Designing a nanobody against an antibiotic biosynthesis monooxygenase

The target is an antibiotic biosynthesis monooxygenase from the Bacteroidota/Chlorobiota group.

Target sequence: MPKPLIRIVTMTFRPECAAAFVQLFDSVSDRIRRSPGCRHLTLLRDVDHPARFTTYSVWDSQDHLDDYRATTLFETTWKETKSMFAEPPVATSYVVERSDGAITSNQPLAGT

Starting nanobody, numbered sequentially: EVQLVESGGGLVQAGGSLRLSCVASGITVSESLMAWYRQPPGNERDWVATIFRGGTFYADSVKGRFTVSRDNAKNTLYLQMNSLEPEDTATYYCWDNKEKIWGQGTLVTVSS

Backbone model:
């Protein structure tokens, strides 16, 4: 059974853009979550850095993430998001090595 | 040429109100993330308010007292400032995130 892919993207925004980014995320999150192979999508805010956010997403495979990243939805959203950064984002992909919980949930996040 | 011109600053007594304007040329205010900043004498510029698409966002120090808005027909950004206090004394600047430009600033002095 192929292991799901976990994608972690941490973004640091300029002060004037942080809340605007949350609005942008809210406007597209349901469409991202409905992308083929997307199992989960969560936005986290750093407790010590209120303008630093992390997306945590789970995909059926690298190919599914790649397909999403080739969509107009991704291209438009990312172009706008990039304009708001205070520093370059950091993105890393993982597969689960060990787990004692459901961090790769097979049940999609209900209602966004 | 892209240009932002602030106006409407002046001397006002504490508790008073003032409305600032930022007239834009070379950009369309409805399509940009735009912000107000202020620079108190001898201090750094501080973020005040942001308008982006249908959302407005404020620094904690001005929430409930200041309102950012725009008039797309006049290509103008506004900052309505109510319940002014001496700590609001600063030069106020308009900022456009797309072109990364500042206006020249308009001075607001709030007397005790």
């Amino acid at each position: 059974m192929p292991k799901p892919l976990i994608r972690i993207v941490t973004m640091t925004f300029r002060p004037e853009c942080a809340a605007a980014f949350v609005q942008l995320f809210d406007s597209v999150s349901d469409r991202i979550r409905r992308s083929p192979g997307c199992r989960h999508l969560t936005l986290l805010r750093d407790v010590d850095h209120p303008a630093r956010f992390t997306t945590y997403s789970v995909w059926d495979s690298q190919d599914h993430l790649d397909d999403y990243r080739a969509t107009t939805l991704f291209e438009t959203t990312w172009k706008e998001t990039k304009s708001m950064f205070a520093e370059p984002p950091v993105a890393t992909s993982y597969v689960v090595e060990r787990s004692d919980g459901a961090i790769t949930s097979n049940q999609p996040l209900a209602g966004t | 040429e892209v240009q932002l011109v602030e106006s409407g600053g002046g001397l006002v007594q504490a508790g008073g109100s003032l409305r600032l304007s930022c007239v834009a040329s070379g950009i369309t205010v409805s399509e940009s993330l735009m912000a107000w900043y202020r620079q108190p004498p001898g201090n750094e510029r501080d973020w005040v308010a942001t308008i982006f698409r249908g959302g407005t966002f404020y620094a904690d120090s001005v929430k409930g007292r200041f309102t950012v808005s725009r008039d797309n027909a006049k290509n103008t950004l506004y900052l309505q400032m109510n319940s002014l206090e001496p700590e609001d004394t600063a030069t106020y600047y308009c900022w456009d995130n797309k072109e990364k430009i500042w206006g020249q600033g308009t001075l607001v002095t709030v007397s005790s």

All structures and binding effects here are model predictions, and experiments might show otherwise.

Q: What does G55V/W95R, in the nanobody's CDR2 and CDR3, do to the starting design?

A: Predicted binding is sharply reduced, and the model cannot place the mutant reliably. Originally, G55's backbone hydrogen-bonds to target Q23, while W95 both touches and hydrogen-bonds to target E16. Arginine complements glutamate in charge but may be a poor replacement for the broad ring. Either substitution could be responsible.

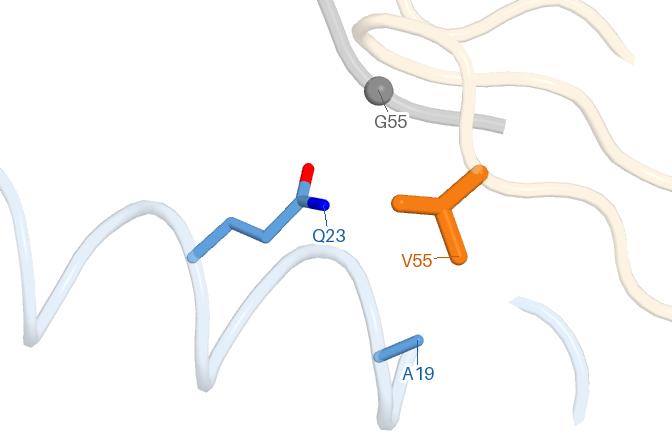
G55V near target A19 and Q23, with the old side chain gray, the new one orange and target residues blue. In every panel, a dashed line is a polar contact in that particular model; the text goes by what most predictions agree on, which may be fewer bonds.

Q: How does R53Q, in CDR2, compare with the starting design?

A: It ranks far lower, with no dependable binding geometry. R53 forms a salt bridge with target E80. Glutamine is polar but uncharged, so the result suggests that the positive charge matters.

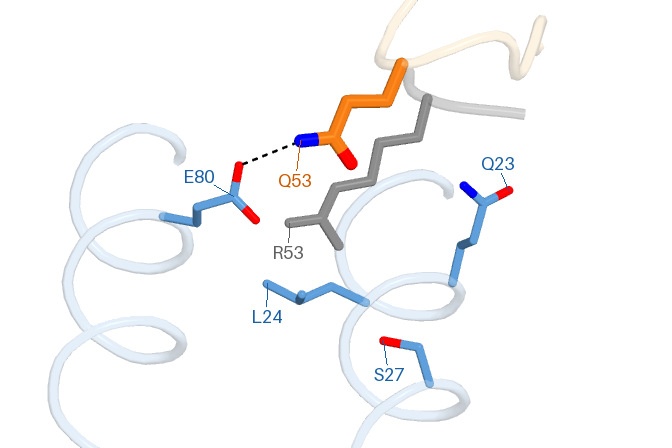
R53Q with target Q23, L24, S27 and E80.

Q: What happens with G55F in CDR2?

A: Predicted affinity rises, and this mutant becomes the current lead. The backbone hydrogen bonds from nanobody positions 52 and 55 to target Q23 disappear, and the new ring rests against Q23 instead. Covering that side chain appears to be worth more than the two bonds.

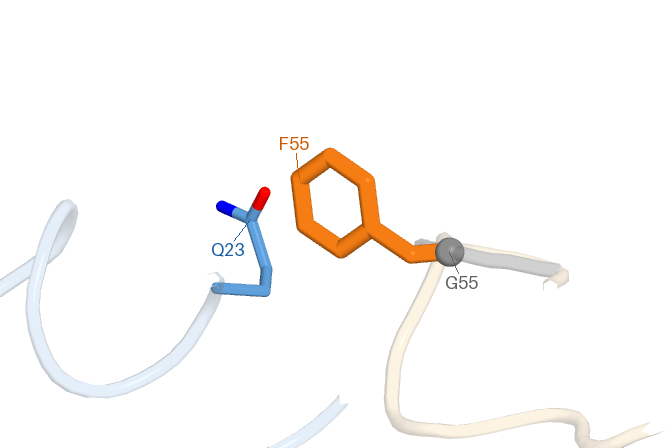
G55F beside target Q23.

Q: How does the current lead respond to L33N in CDR1?

A: By the model, it becomes much less likely to bind, and its placement is uncertain. L33 lies against target C17, a fairly nonpolar side chain. Asparagine is close to leucine in size, but its polar amide probably suits that spot poorly.

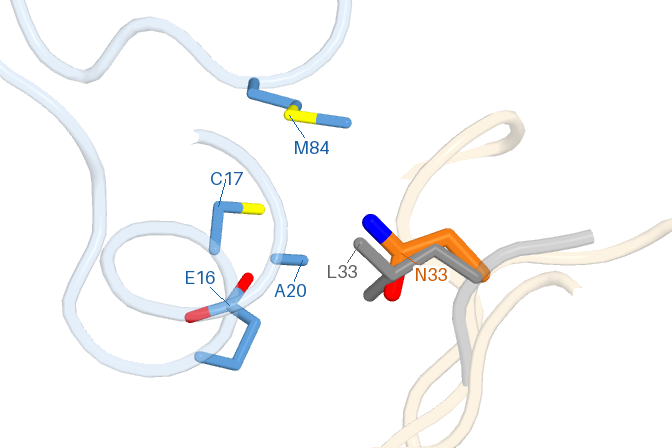
L33N overlaid on the lead's pose, with target E16, C17, A20 and M84.

Q: What about F52N/R53K, at neighboring CDR2 positions?

A: Predicted binding is reduced. F52 fits against target A20, E80 and M84, whereas the smaller N52 only grazes A20 and E80. K53 preserves the salt bridge to target E80, making the lost ring the likelier cause, though the pair is not separated.

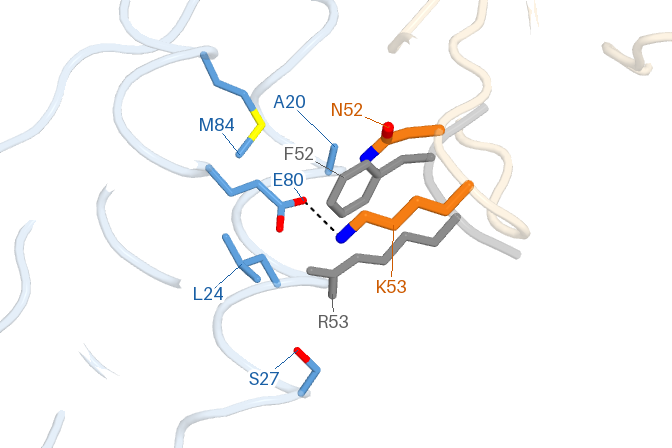
F52N/R53K with target A20, L24, S27, E80 and M84.

Q: Where does the CDR2 mutant F52W/F57Y rank?

A: Below the current lead. W52 reaches further than phenylalanine, adding contact with target Q23 and L24 and a hydrogen bond to E80. Y57 stays against target A19 and A20 but loses F57's contact with Q23. This mutant alone cannot show which substitution is costly.

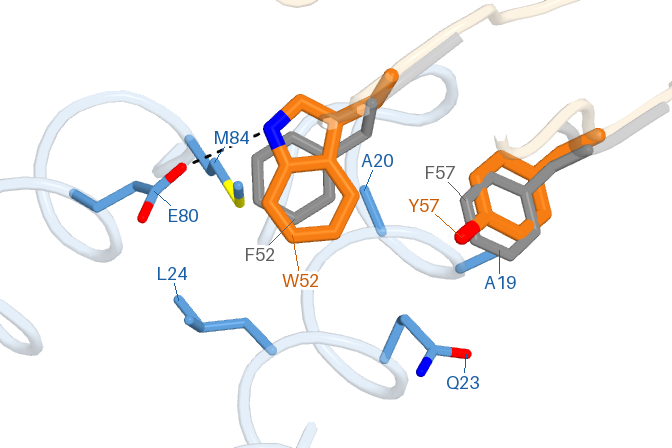
F52W/F57Y with target A19, A20, Q23, L24, E80 and M84.

Q: What follows from L33R/R53K, in CDR1 and CDR2?

A: Predicted affinity falls steeply, and no reliable complex emerges. K53 could still pair with target E80 in an earlier mutant, so suspicion falls mainly on R33, which brings a long, charged side chain to leucine's place beside target C17.

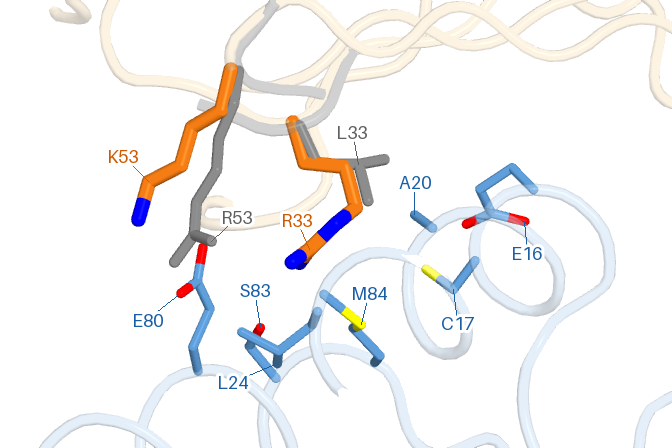
L33R/R53K overlaid on the lead's pose, with target E16, C17, A20, L24, E80, S83 and M84.

Q: What is the effect of F52A in CDR2?

A: It is predicted to impair binding severely, leaving the nanobody's position unresolved. A methyl group presumably cannot span target A20, E80 and M84 as the phenyl ring does.

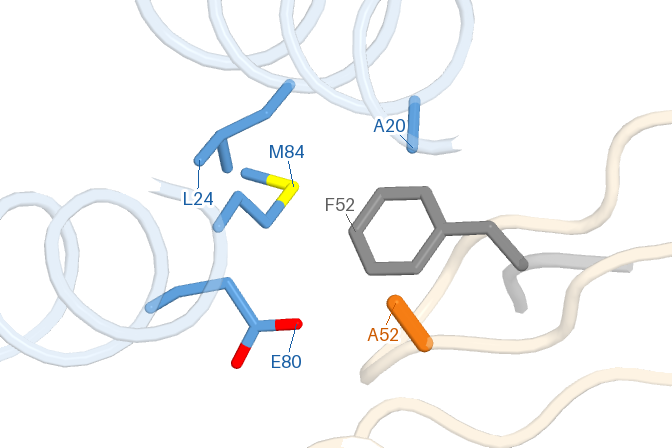
F52A with target A20, L24, E80 and M84.

Q: And F52W by itself?

A: Predicted binding is improved, and F52W joins G55F in the current lead. Tryptophan keeps the contacts with target A20, E80 and M84, extends to Q23 and L24, and hydrogen-bonds to E80. Its larger ring and NH donor seem well matched to this mixed nonpolar and acidic surface. The comparison also identifies F57Y as the liability in F52W/F57Y.

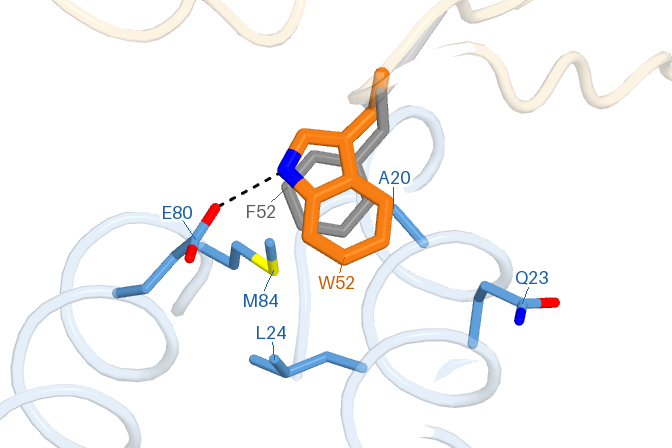
F52W with target A20, Q23, L24, E80 and M84.

Q: How does F55A, in CDR2, fare?

A: It ranks lower than the current lead. Alanine only brushes target Q23, which F55 covers, and the nanobody's W52 loses its own contact with Q23. The ring at position 55 may therefore also help hold that part of the interface together.

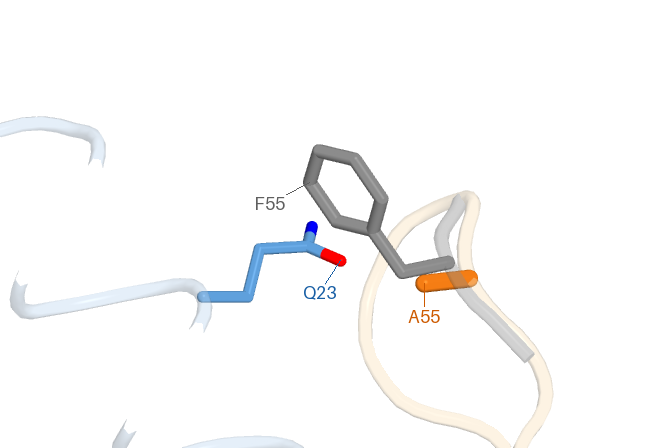
F55A beside target Q23.

Q: What does N97F/K100D do in CDR3?

A: The mutant is far less likely to bind, by the model, which finds no trustworthy arrangement for it. In the current lead, N97 and K100 both hydrogen-bond to the backbone of target S83. N97 also bonds to target R14, whose positive charge lies close to K100's. Aspartate might be expected to relieve that repulsion, but any benefit is hidden, perhaps by F97's bulk or the lost bonds.

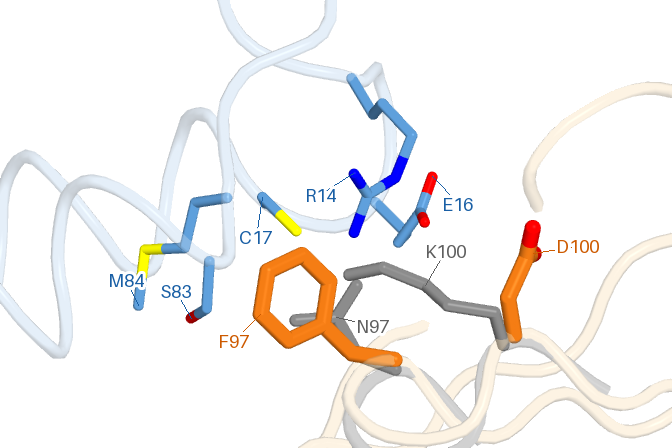
N97F/K100D overlaid on the lead's pose, with target R14, E16, C17, S83 and M84.

Q: What comes of V29I/N97L, in CDR1 and CDR3?

A: Predicted affinity rises, and both substitutions enter the current lead. L97 gives up asparagine's hydrogen bonds and settles against target C17. K100 loses its bond to target S83, but also its unfavorable closeness to R14. Meanwhile L33 gains contact with target E16, and W95 with target R14. Position 29 has no consistent target contact before or after, so N97L is the more plausible source of the gain, though it is not tested alone.

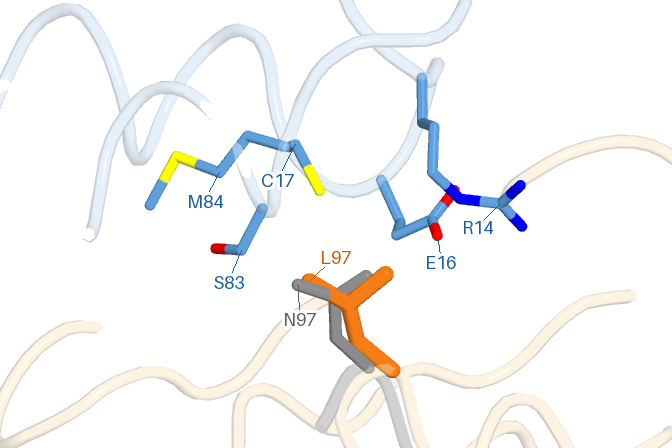
N97L with target R14, E16, C17, S83 and M84.

Q: How does R53M, in CDR2, affect the current lead?

A: Predicted binding is greatly reduced, and the docking becomes uncertain. Methionine retains much of arginine's length but cannot form the salt bridge with target E80. As with glutamine, the missing charge is the likely problem.

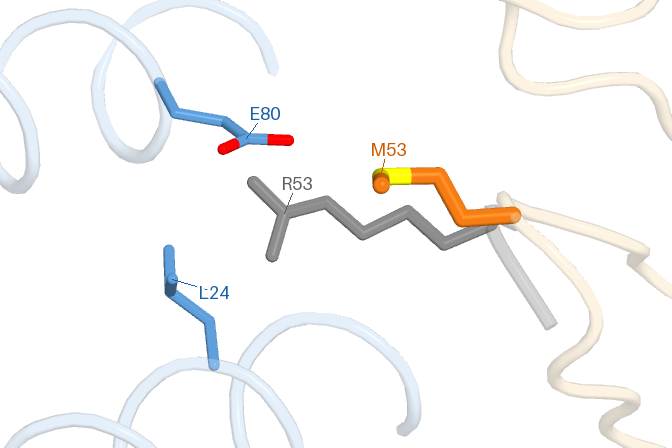
R53M overlaid on the lead's pose, with target L24 and E80.

Q: How does W52Y/F57W, in CDR2, compare?

A: It ranks far lower. Y52 still hydrogen-bonds to target E80 and touches A20 and M84, but misses Q23 and L24. W57 meets the same target residues as F57: A19, A20 and Q23. Further away, L33 loses contact with target E16, and framework residue W47 with target P15. The nanobody may sit slightly differently, but the contacts do not fully explain so large a drop.

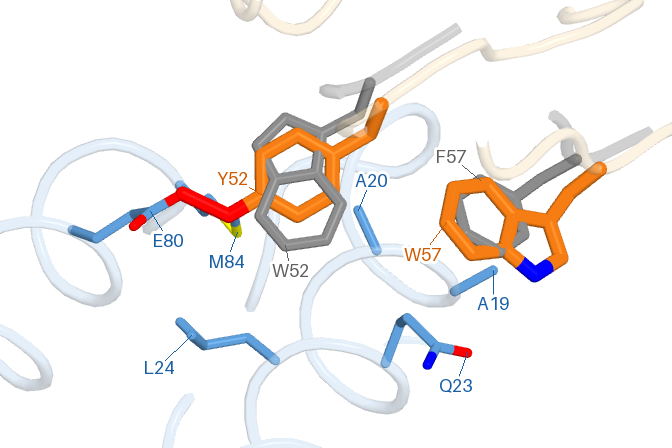
W52Y/F57W with target A19, A20, Q23, L24, E80 and M84.

Q: What does the model make of T50K in CDR2?

A: Predicted affinity falls sharply, with no well-defined complex. T50 hydrogen-bonds to the backbone of target E16, a residue closely surrounded by nanobody side chains. Lysine is probably too long for this space, despite its complementary charge.

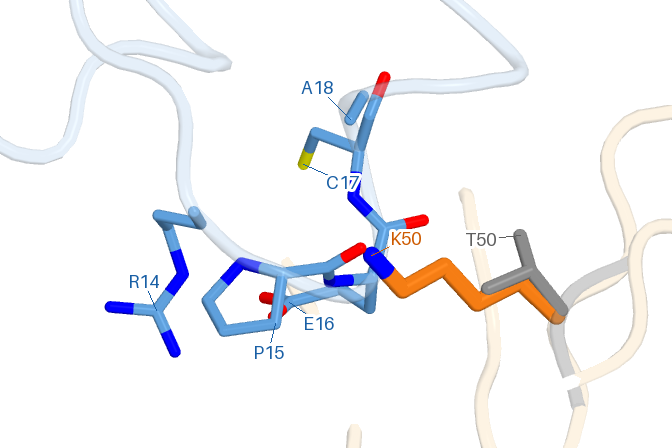
T50K overlaid on the lead's pose, with target R14, P15, E16, C17 and A18.

Q: What happens with L33F/F55M, in CDR1 and CDR2?

A: The pair is predicted to impair binding heavily, and the model settles on no reliable placement. Phenylalanine may crowd the space that L33 fills against target E16 and C17, while methionine may cover target Q23 less well than F55. Their separate effects are unknown.

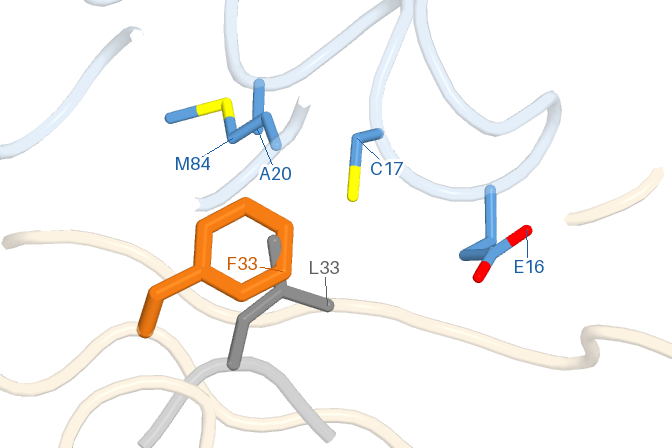
L33F with target E16, C17, A20 and M84.

The best design overall carries V29I/F52W/G55F/N97L. It ranks far above the starting nanobody, and its interface is predicted with confidence.

Final sequence: EVQLVESGGGLVQAGGSLRLSCVASGITISESLMAWYRQPPGNERDWVATIWRGFTFYADSVKGRFTVSRDNAKNTLYLQMNSLEPEDTATYYCWDLKEKIWGQGTLVTVSS

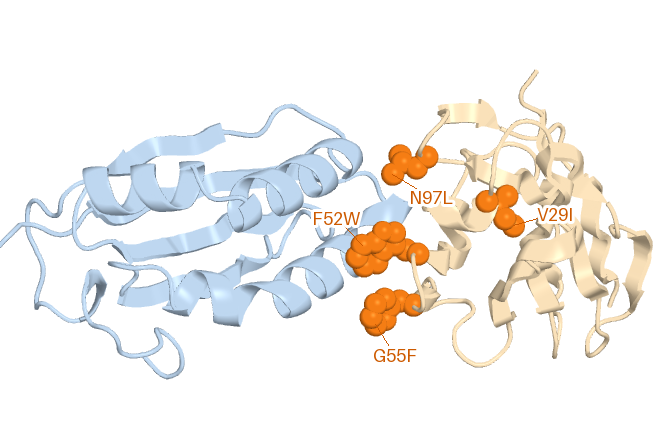
The final complex, with the target pale blue, the nanobody pale orange and side chains that differ from the start as orange spheres.

On this largely helical target surface, the predictions favor an aromatic CDR2 paired with a positive charge. Tryptophan at nanobody position 52 spans target A20, Q23, L24, E80 and M84, while phenylalanines at 55 and 57 cover target Q23 and, for F57, A19 and A20. Position 53 supplies the salt bridge to target E80, with arginine the best-supported choice.

Around target E16, the predictions favor keeping the nanobody's hydrogen-bonding Y37, T50 and W95. A35 and W47 complete that enclosure, although they and Y37 are never varied here. Target C17 appears to prefer medium-sized aliphatic partners, supplied by leucines at nanobody positions 33 and 97.

The clearest changes to avoid in the binder are a neutral residue at 53, a small one at 52 or 55, a polar one at 33, lysine at 50 and tyrosine at 57. Arginine at 33 or 95 and phenylalanine at 33 or 97 also look unfavorable, but that evidence comes only from double mutants.